Mutating a minibinder against a putative oxidoreductase

The binder covered a largely hydrophobic surface on a putative oxidoreductase from Alphaproteobacteria. Part of this surface was helical, with aliphatic side chains lying beside an arginine and a glutamine. The rest was formed by loops, which offered nonpolar side chains and backbone groups available for hydrogen bonding. All structures and binding outcomes described here were computed, and none was measured experimentally.

Target sequence: MHTVNANGANIPALGFGTFRMPDDDVHRILPQALKLGFRHVDTAQIYKNEASVGEVIANSGIARGDIFLTTKVWVDQYKHADFIKSVDESLKKLKTDYVDLLLLHWPKSDVPLAERIGALNEVHKAGKVRNIGISNFNVALTEEAVKLSDAPIANN

Starting sequence of the 65-residue minibinder: MTDKEKARMLRKLIYSLIPVLKRRGKTALEFRMINGLQSMTEKGKTSQDFSDIMVIAENLMMNIQ

Structure prediction before any mutation:
Amino acid sequence: MHTVNANGANIPALGFGTFRMPDDDVHRILPQALKLGFRHVDTAQIYKNEASVGEVIANSGIARGDIFLTTKVWVDQYKHADFIKSVDESLKKLKTDYVDLLLLHWPKSDVPLAERIGALNEVHKAGKVRNIGISNFNVALTEEAVKLSDAPIANN
Amino acid sequence: MTDKEKARMLRKLIYSLIPVLKRRGKTALEFRMINGLQSMTEKGKTSQDFSDIMVIAENLMMNIQ
């Protein structure tokens, strides 16, 4: 499997994005993508398709450890308690005990960055997330997130 | 867009990726995926088949560009 290193994370280079893909499309298309050779599957809480993605992966016949699974926490879930609960809900929908990468989906929020990064570090330490990262952050926010984090931040 | 138009556009997209892969030195996996997409396009019968293949081809294109 060809991978790229993103700040200490080895991410399969060929990611299959499920961006706003309805459940029916996930069930029809994702199995074909996996047969074709995709092994990185990218979803998000806001896509509303995590359960369909989880079902397809579970029924794929591919070992869970051979699939790199990314999901993302939506800005409405950035308060610490909501964050922790939302990650548990994502894992349940995805039918797995862990994801390979969890991203903060977008930087804009009234929740302080230290709180969101702290929650990200917490789920990482709990073994629920193997790699943590950020998405759509500018350089200044990326530098701040790195300073706040207990673990390396993958930069997508 | 008609089934024929979708199939034609899909074939053009897939064919356009070959020189990009050659220039960028992409792996045997990417080339096998291109061959797989070509086979799926040849076997496709409906507008939905071609739309589905297009989604997969677009995902591959985003990774190699």

The starting binder met the target mainly through its second and third helices. Helix 2 lay against target Leu14, Gln32 and the stretch from Leu36 to Phe38. Helix 3 ran from target Arg28 and Ile29 to the loop spanning Leu14 to Gly17. In each round, a script made one mutation in the parent, meaning the best design up to that point.

Round 1. Asp52→Leu replaced a helix 3 residue that rested against target Arg28 and Ile29 and formed a salt bridge with the arginine. Predicted binding after the mutation was far worse than the parent's, so it was dropped. The binder took up a different pose, in which Leu52 had no lasting contact with the target. Leucine is close to aspartate in size but uncharged, which suggested that pairing with Arg28 helped position this helix.

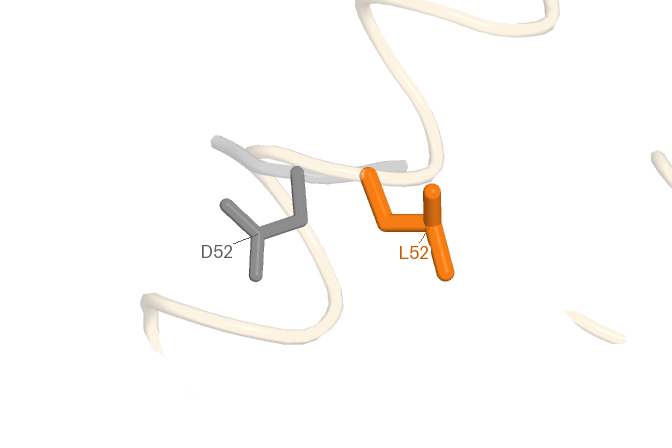
Binder Asp52→Leu, with the parent overlaid on the variant, the old side chain gray and the new one orange; target residues, blue in close-ups, are too distant to appear here. These views use one predicted model apiece and draw its polar contacts as dashes; the text follows the consensus of the predictions, so the two can differ.

Round 2. Leu37→Met altered the helix 2 residue that leaned on target Leu36. When it was introduced, the modelled complex was much weaker, and the parent was kept. The binder sat differently on the target, and Met37 found no regular partner. Methionine is also hydrophobic, so the branched, less flexible shape of leucine may have been what mattered.

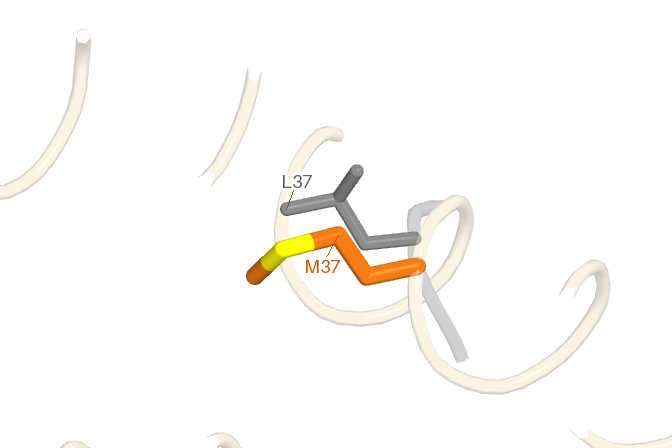
Binder Leu37→Met, with the parent overlaid on the variant and no target residue near enough to draw.

Round 3. Asn59→Phe changed a helix 3 residue that touched target Phe16 and hydrogen-bonded to the backbone of target Gly17. Computationally, this variant bound far less favorably than the parent, and it was discarded. The pose changed, leaving Phe59 without a consistent contact. An aromatic ring could in principle pair with Phe16, but it is bulky and cannot replace the amide's hydrogen bond, and either feature may have spoiled the fit.

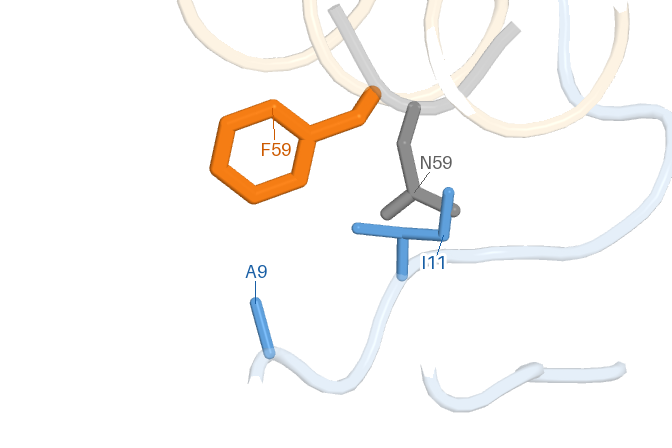
Binder Asn59→Phe with target Ala9 and Ile11, the parent overlaid on the variant.

Round 4. Leu37→Lys put a positive charge where the binder's leucine had met target Leu36. The prediction was that binding would weaken sharply, and the parent stayed. The variant could not be placed on the target with confidence, so no contacts could be assigned to Lys37. A charge beside a nonpolar side chain was probably costly, although the methionine result showed that charge could not be the whole explanation at this position.

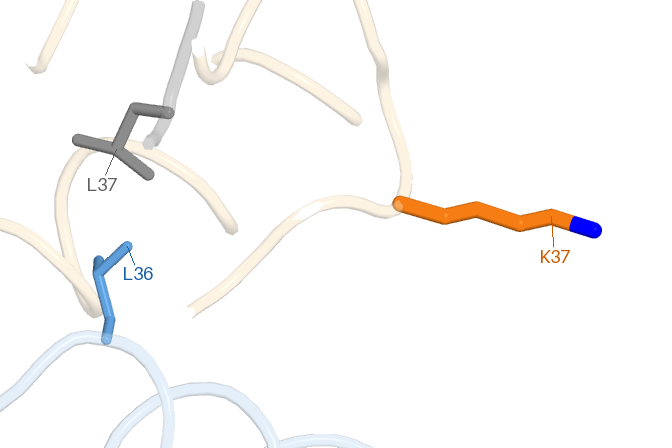
Binder Leu37→Lys beside target Leu36, with the variant overlaid on the parent's pose.

Round 5. Leu37→Gln gave the same neighbor of target Leu36 a neutral, polar side chain. The variant's computed affinity appeared much lower than the parent's, and it was set aside. Again, no reliable pose emerged. Hydrophobic, charged and polar replacements had all fared badly, pointing to a need for leucine's shape, either against the target or within the binder's own fold.

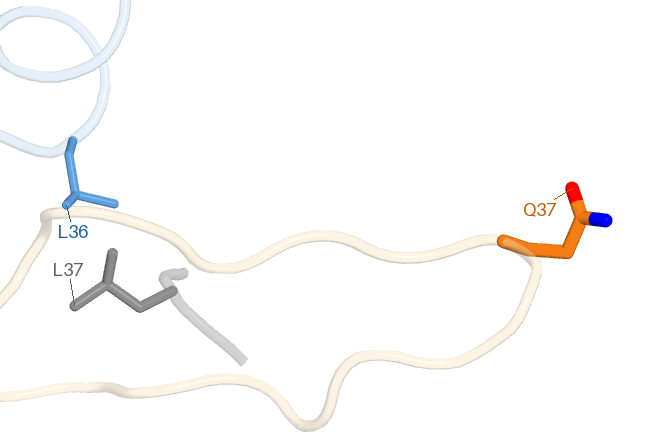
Binder Leu37→Gln beside target Leu36, with the variant overlaid on the parent's pose.

Round 6. Glu30→Met removed a charge from helix 2, where the glutamate lay against target Leu14. Binding after this mutation was predicted to be far poorer than the parent's, so glutamate was retained. The pose shifted, Met30 made no persistent contact, and binder Ile56 lost its packing against target Phe16. The original contact did not explain why a nonpolar residue did so badly next to a leucine; the glutamate may have helped set the binder's orientation.

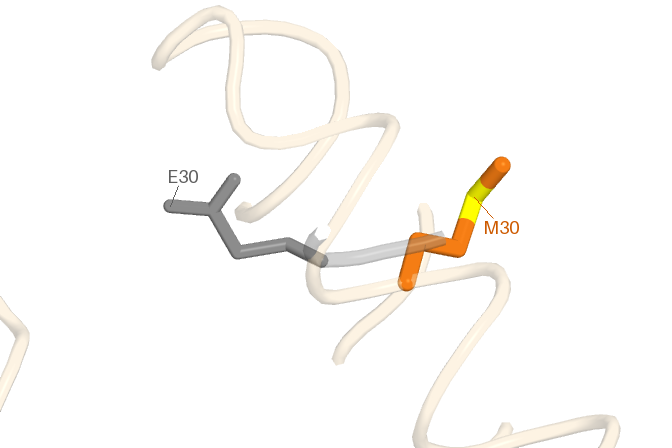
Binder Glu30→Met, with the parent overlaid on the variant and no target residue in drawing range.

Round 7. Asn59→Leu exchanged the amide that contacted target Phe16 and the Gly17 backbone for a nonpolar group of similar size. With leucine in place, the predicted complex was much weaker, and the mutation was not kept. The binder's placement was too uncertain to read contacts from. Taken with the phenylalanine result, this made bulk alone an unlikely cause and implicated the backbone hydrogen bond, which neither replacement could form.

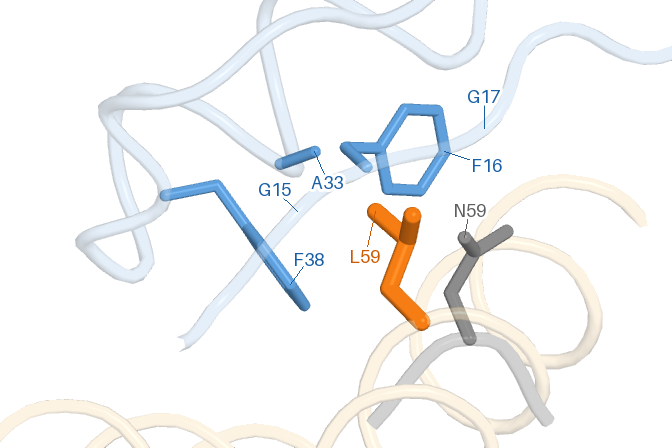
Binder Asn59→Leu, overlaid on the parent's pose, with target Gly15, Phe16, Gly17, Ala33 and Phe38.

Round 8. Gly36→Ile added a branched side chain at a helix 2 position that only grazed target Leu36. In the calculation, the variant bound very unfavorably compared with the parent, which was retained. No dependable binding arrangement was found. Glycine may have let the helix approach the target closely, leaving too little room for isoleucine.

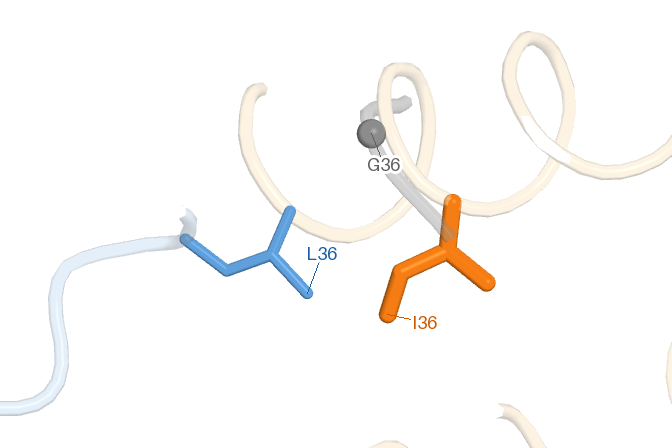
Binder Gly36→Ile, shown with target Leu36.

Round 9. Leu17→Ile moved the branch point of a helix 1 side chain that had no sustained contact with the target. Binding was predicted to improve, and the variant became the parent. Ile17 did not engage the target either, so direct contacts did not explain the gain. A change in packing among the binder's own helices was one possibility.

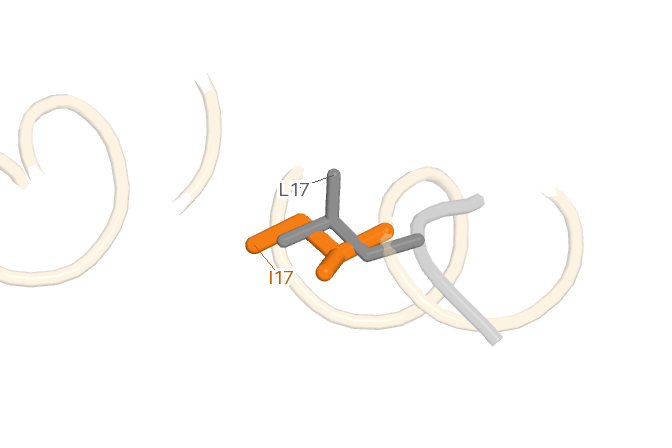
Binder Leu17→Ile, with no target residue close enough to show.

Round 10. Lys6→Ile, made in the parent now carrying Ile17, replaced a charged helix 1 residue that lay outside the interface. The variant's predicted affinity seemed about the same as the parent's, and lysine was kept. Ile6 also stayed clear of the target, which probably explained why losing the charge mattered so little.

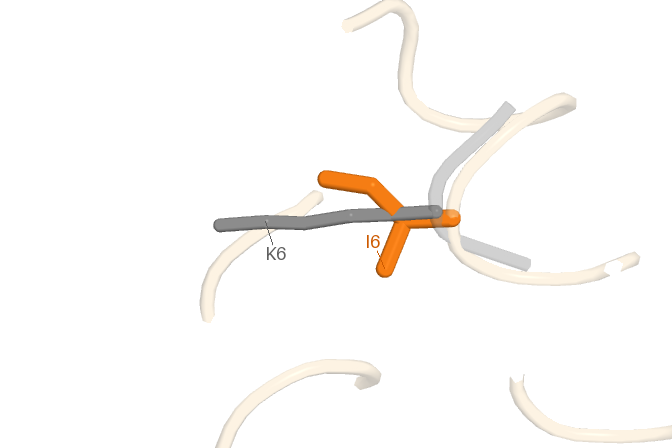
Binder Lys6→Ile, with no target residue near enough to draw.

Round 11. Ile56→Lys changed a helix 3 residue nestled among target Phe16, Ile29, Gln32 and Ala33. Modelled binding after the mutation was far worse than the parent's, and it was rejected. The binder adopted another pose, with Lys56 making no stable contact. The mostly nonpolar patch presumably could not compensate for stripping water from a charged amine.

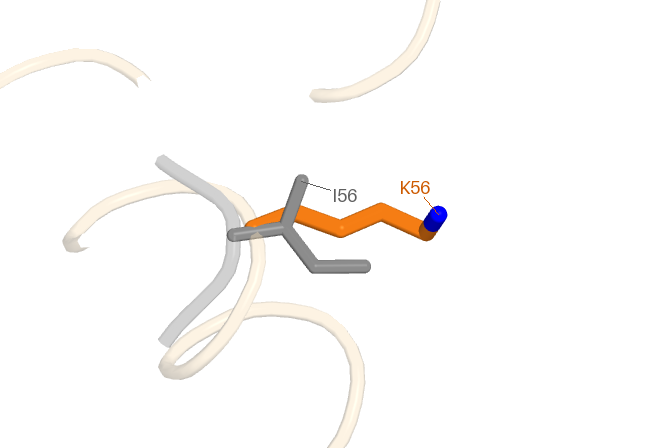
Binder Ile56→Lys, with the parent overlaid on the variant and no target residue close enough to show.

Round 12. Leu29→Ile reshaped a helix 2 side chain that touched target Leu14. When it was introduced, the computed complex was about as tight as before, and the parent was unchanged. The binder's new isoleucine held no regular contact with the target. The leucine's contact therefore appeared to contribute little.

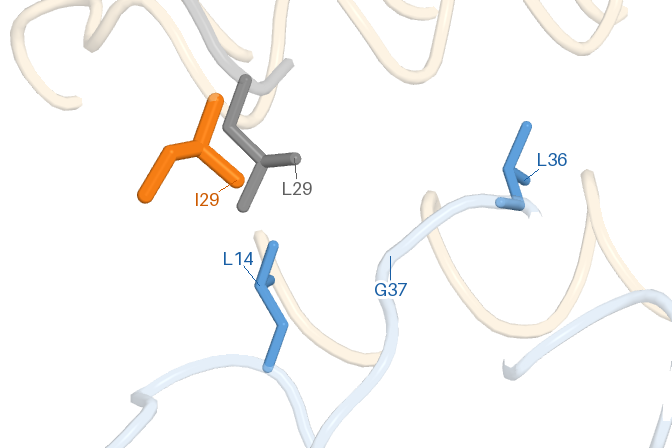
Binder Leu29→Ile, shown with target Leu14, Leu36 and Gly37.

Round 13. Val55→Ile added one carbon to a helix 3 residue resting on target Ile29. Computationally, the variant bound comparably to the parent, and it was not carried forward. Ile55 kept the same partner. There seemed to be room for a slightly larger aliphatic side chain, but no evident benefit from it.

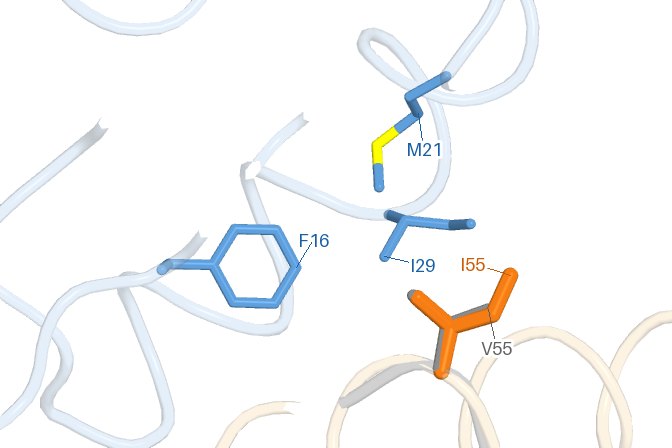
Binder Val55→Ile, shown with target Phe16, Met21 and Ile29.

Round 14. Pro19→Lys replaced a proline within helix 1 that had no consistent target contact. The prediction was that binding would improve, and this variant, carrying both Ile17 and Lys19, became the parent. Lys19 made no lasting contact of its own, so the effect was probably indirect. Proline lacks the backbone NH used in helical hydrogen bonding, and replacing it may have steadied the fold behind the binding face.

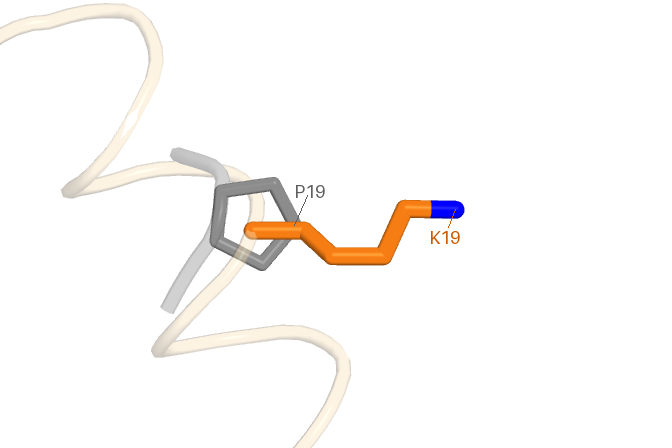
Binder Pro19→Lys, with no target residue in drawing range.

Round 15. Asn63→Met altered a helix 3 residue that lay against target Leu14 and hydrogen-bonded to the backbone of target Gly15. The variant's expected affinity appeared level with the parent's, so asparagine stayed. Met63 gave up the hydrogen bond and touched target Met1, Leu14 and Phe38. Binder Asn59 gained a contact with target Phe38, while binder Leu29, Met33 and Leu60 all lost theirs with target Leu14. The new nonpolar packing may have roughly offset these losses.

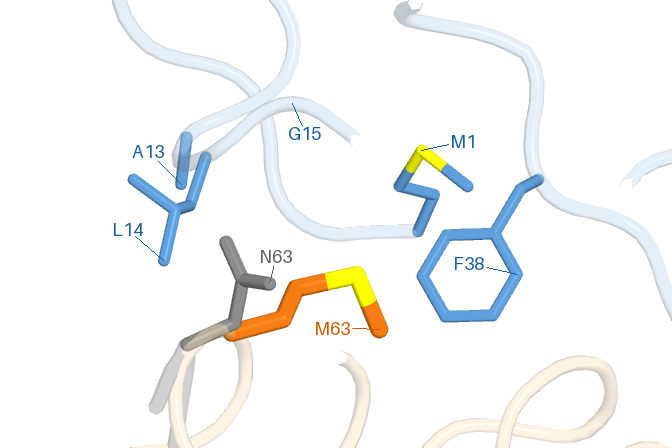
Binder Asn63→Met, shown with target Met1, Ala13, Leu14, Gly15 and Phe38.

Round 16. Leu29→Ala shortened a side chain that, in the current parent, touched target Leu14 and Gly37. Predicted binding afterward was on par with the parent's, and the mutation was not adopted. Ala29 had no regular target partner. Binder Asn59 and Leu60 picked up contacts with target Phe38, while binder Leu37 parted from target Leu36 and binder Leu60 from target Leu14. As with isoleucine, the result suggested that the interface could manage without this leucine.

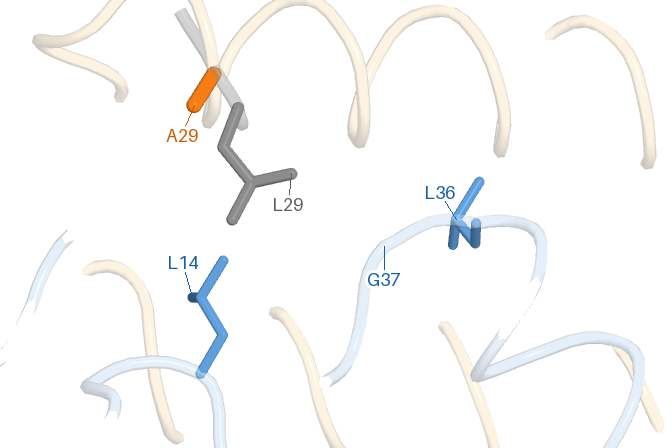
Binder Leu29→Ala, shown with target Leu14, Leu36 and Gly37.

The best design overall was the one from round 14, which carried Leu17→Ile and Pro19→Lys. It was predicted to bind far better than the starting design, and its interface was modelled with confidence. It kept the original contacts and added those of binder Leu29 with target Gly37, binder Ile56 with target Phe38, and binder Leu60 with target Leu14.

Final sequence: MTDKEKARMLRKLIYSIIKVLKRRGKTALEFRMINGLQSMTEKGKTSQDFSDIMVIAENLMMNIQ

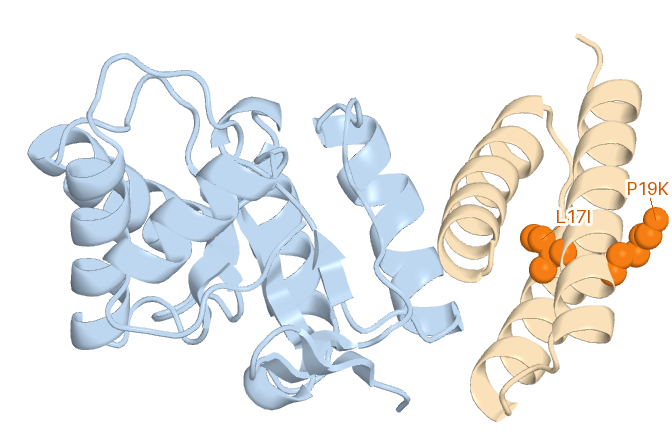
The whole final complex, with the target pale blue, the binder pale orange, and the side chains from Leu17→Ile and Pro19→Lys as orange spheres.

Against this target, the predictions favored a hydrophobic center flanked by specific polar contacts. On binder helix 3, that meant a nonpolar Ile56 against target Phe16, Ile29, Ala33 and Phe38, an acidic Asp52 paired with target Arg28, and a small amide at Asn59 to reach the backbone of target Gly17. On helix 2, they favored keeping Gly36 small, Glu30 rather than methionine, and leucine at position 37. That leucine's role may have extended beyond touching target Leu36, since the contact disappeared in round 16 without a net penalty. Binder Met33 also reached across target Leu14, Leu36, Gly37 and Phe38, but it was never mutated, so its importance remained untested.

The predictions argued against placing a charge in the hydrophobic center, making binder positions 30, 52 or 59 nonpolar, or adding bulk at position 36. Binder positions 29, 55 and 63 tolerated the nonpolar alternatives tried, without gaining from them. Both predicted improvements came from helix 1, at positions with no lasting target contact, so the favored design preserved the residues of the binding face and changed the helix that probably supported it.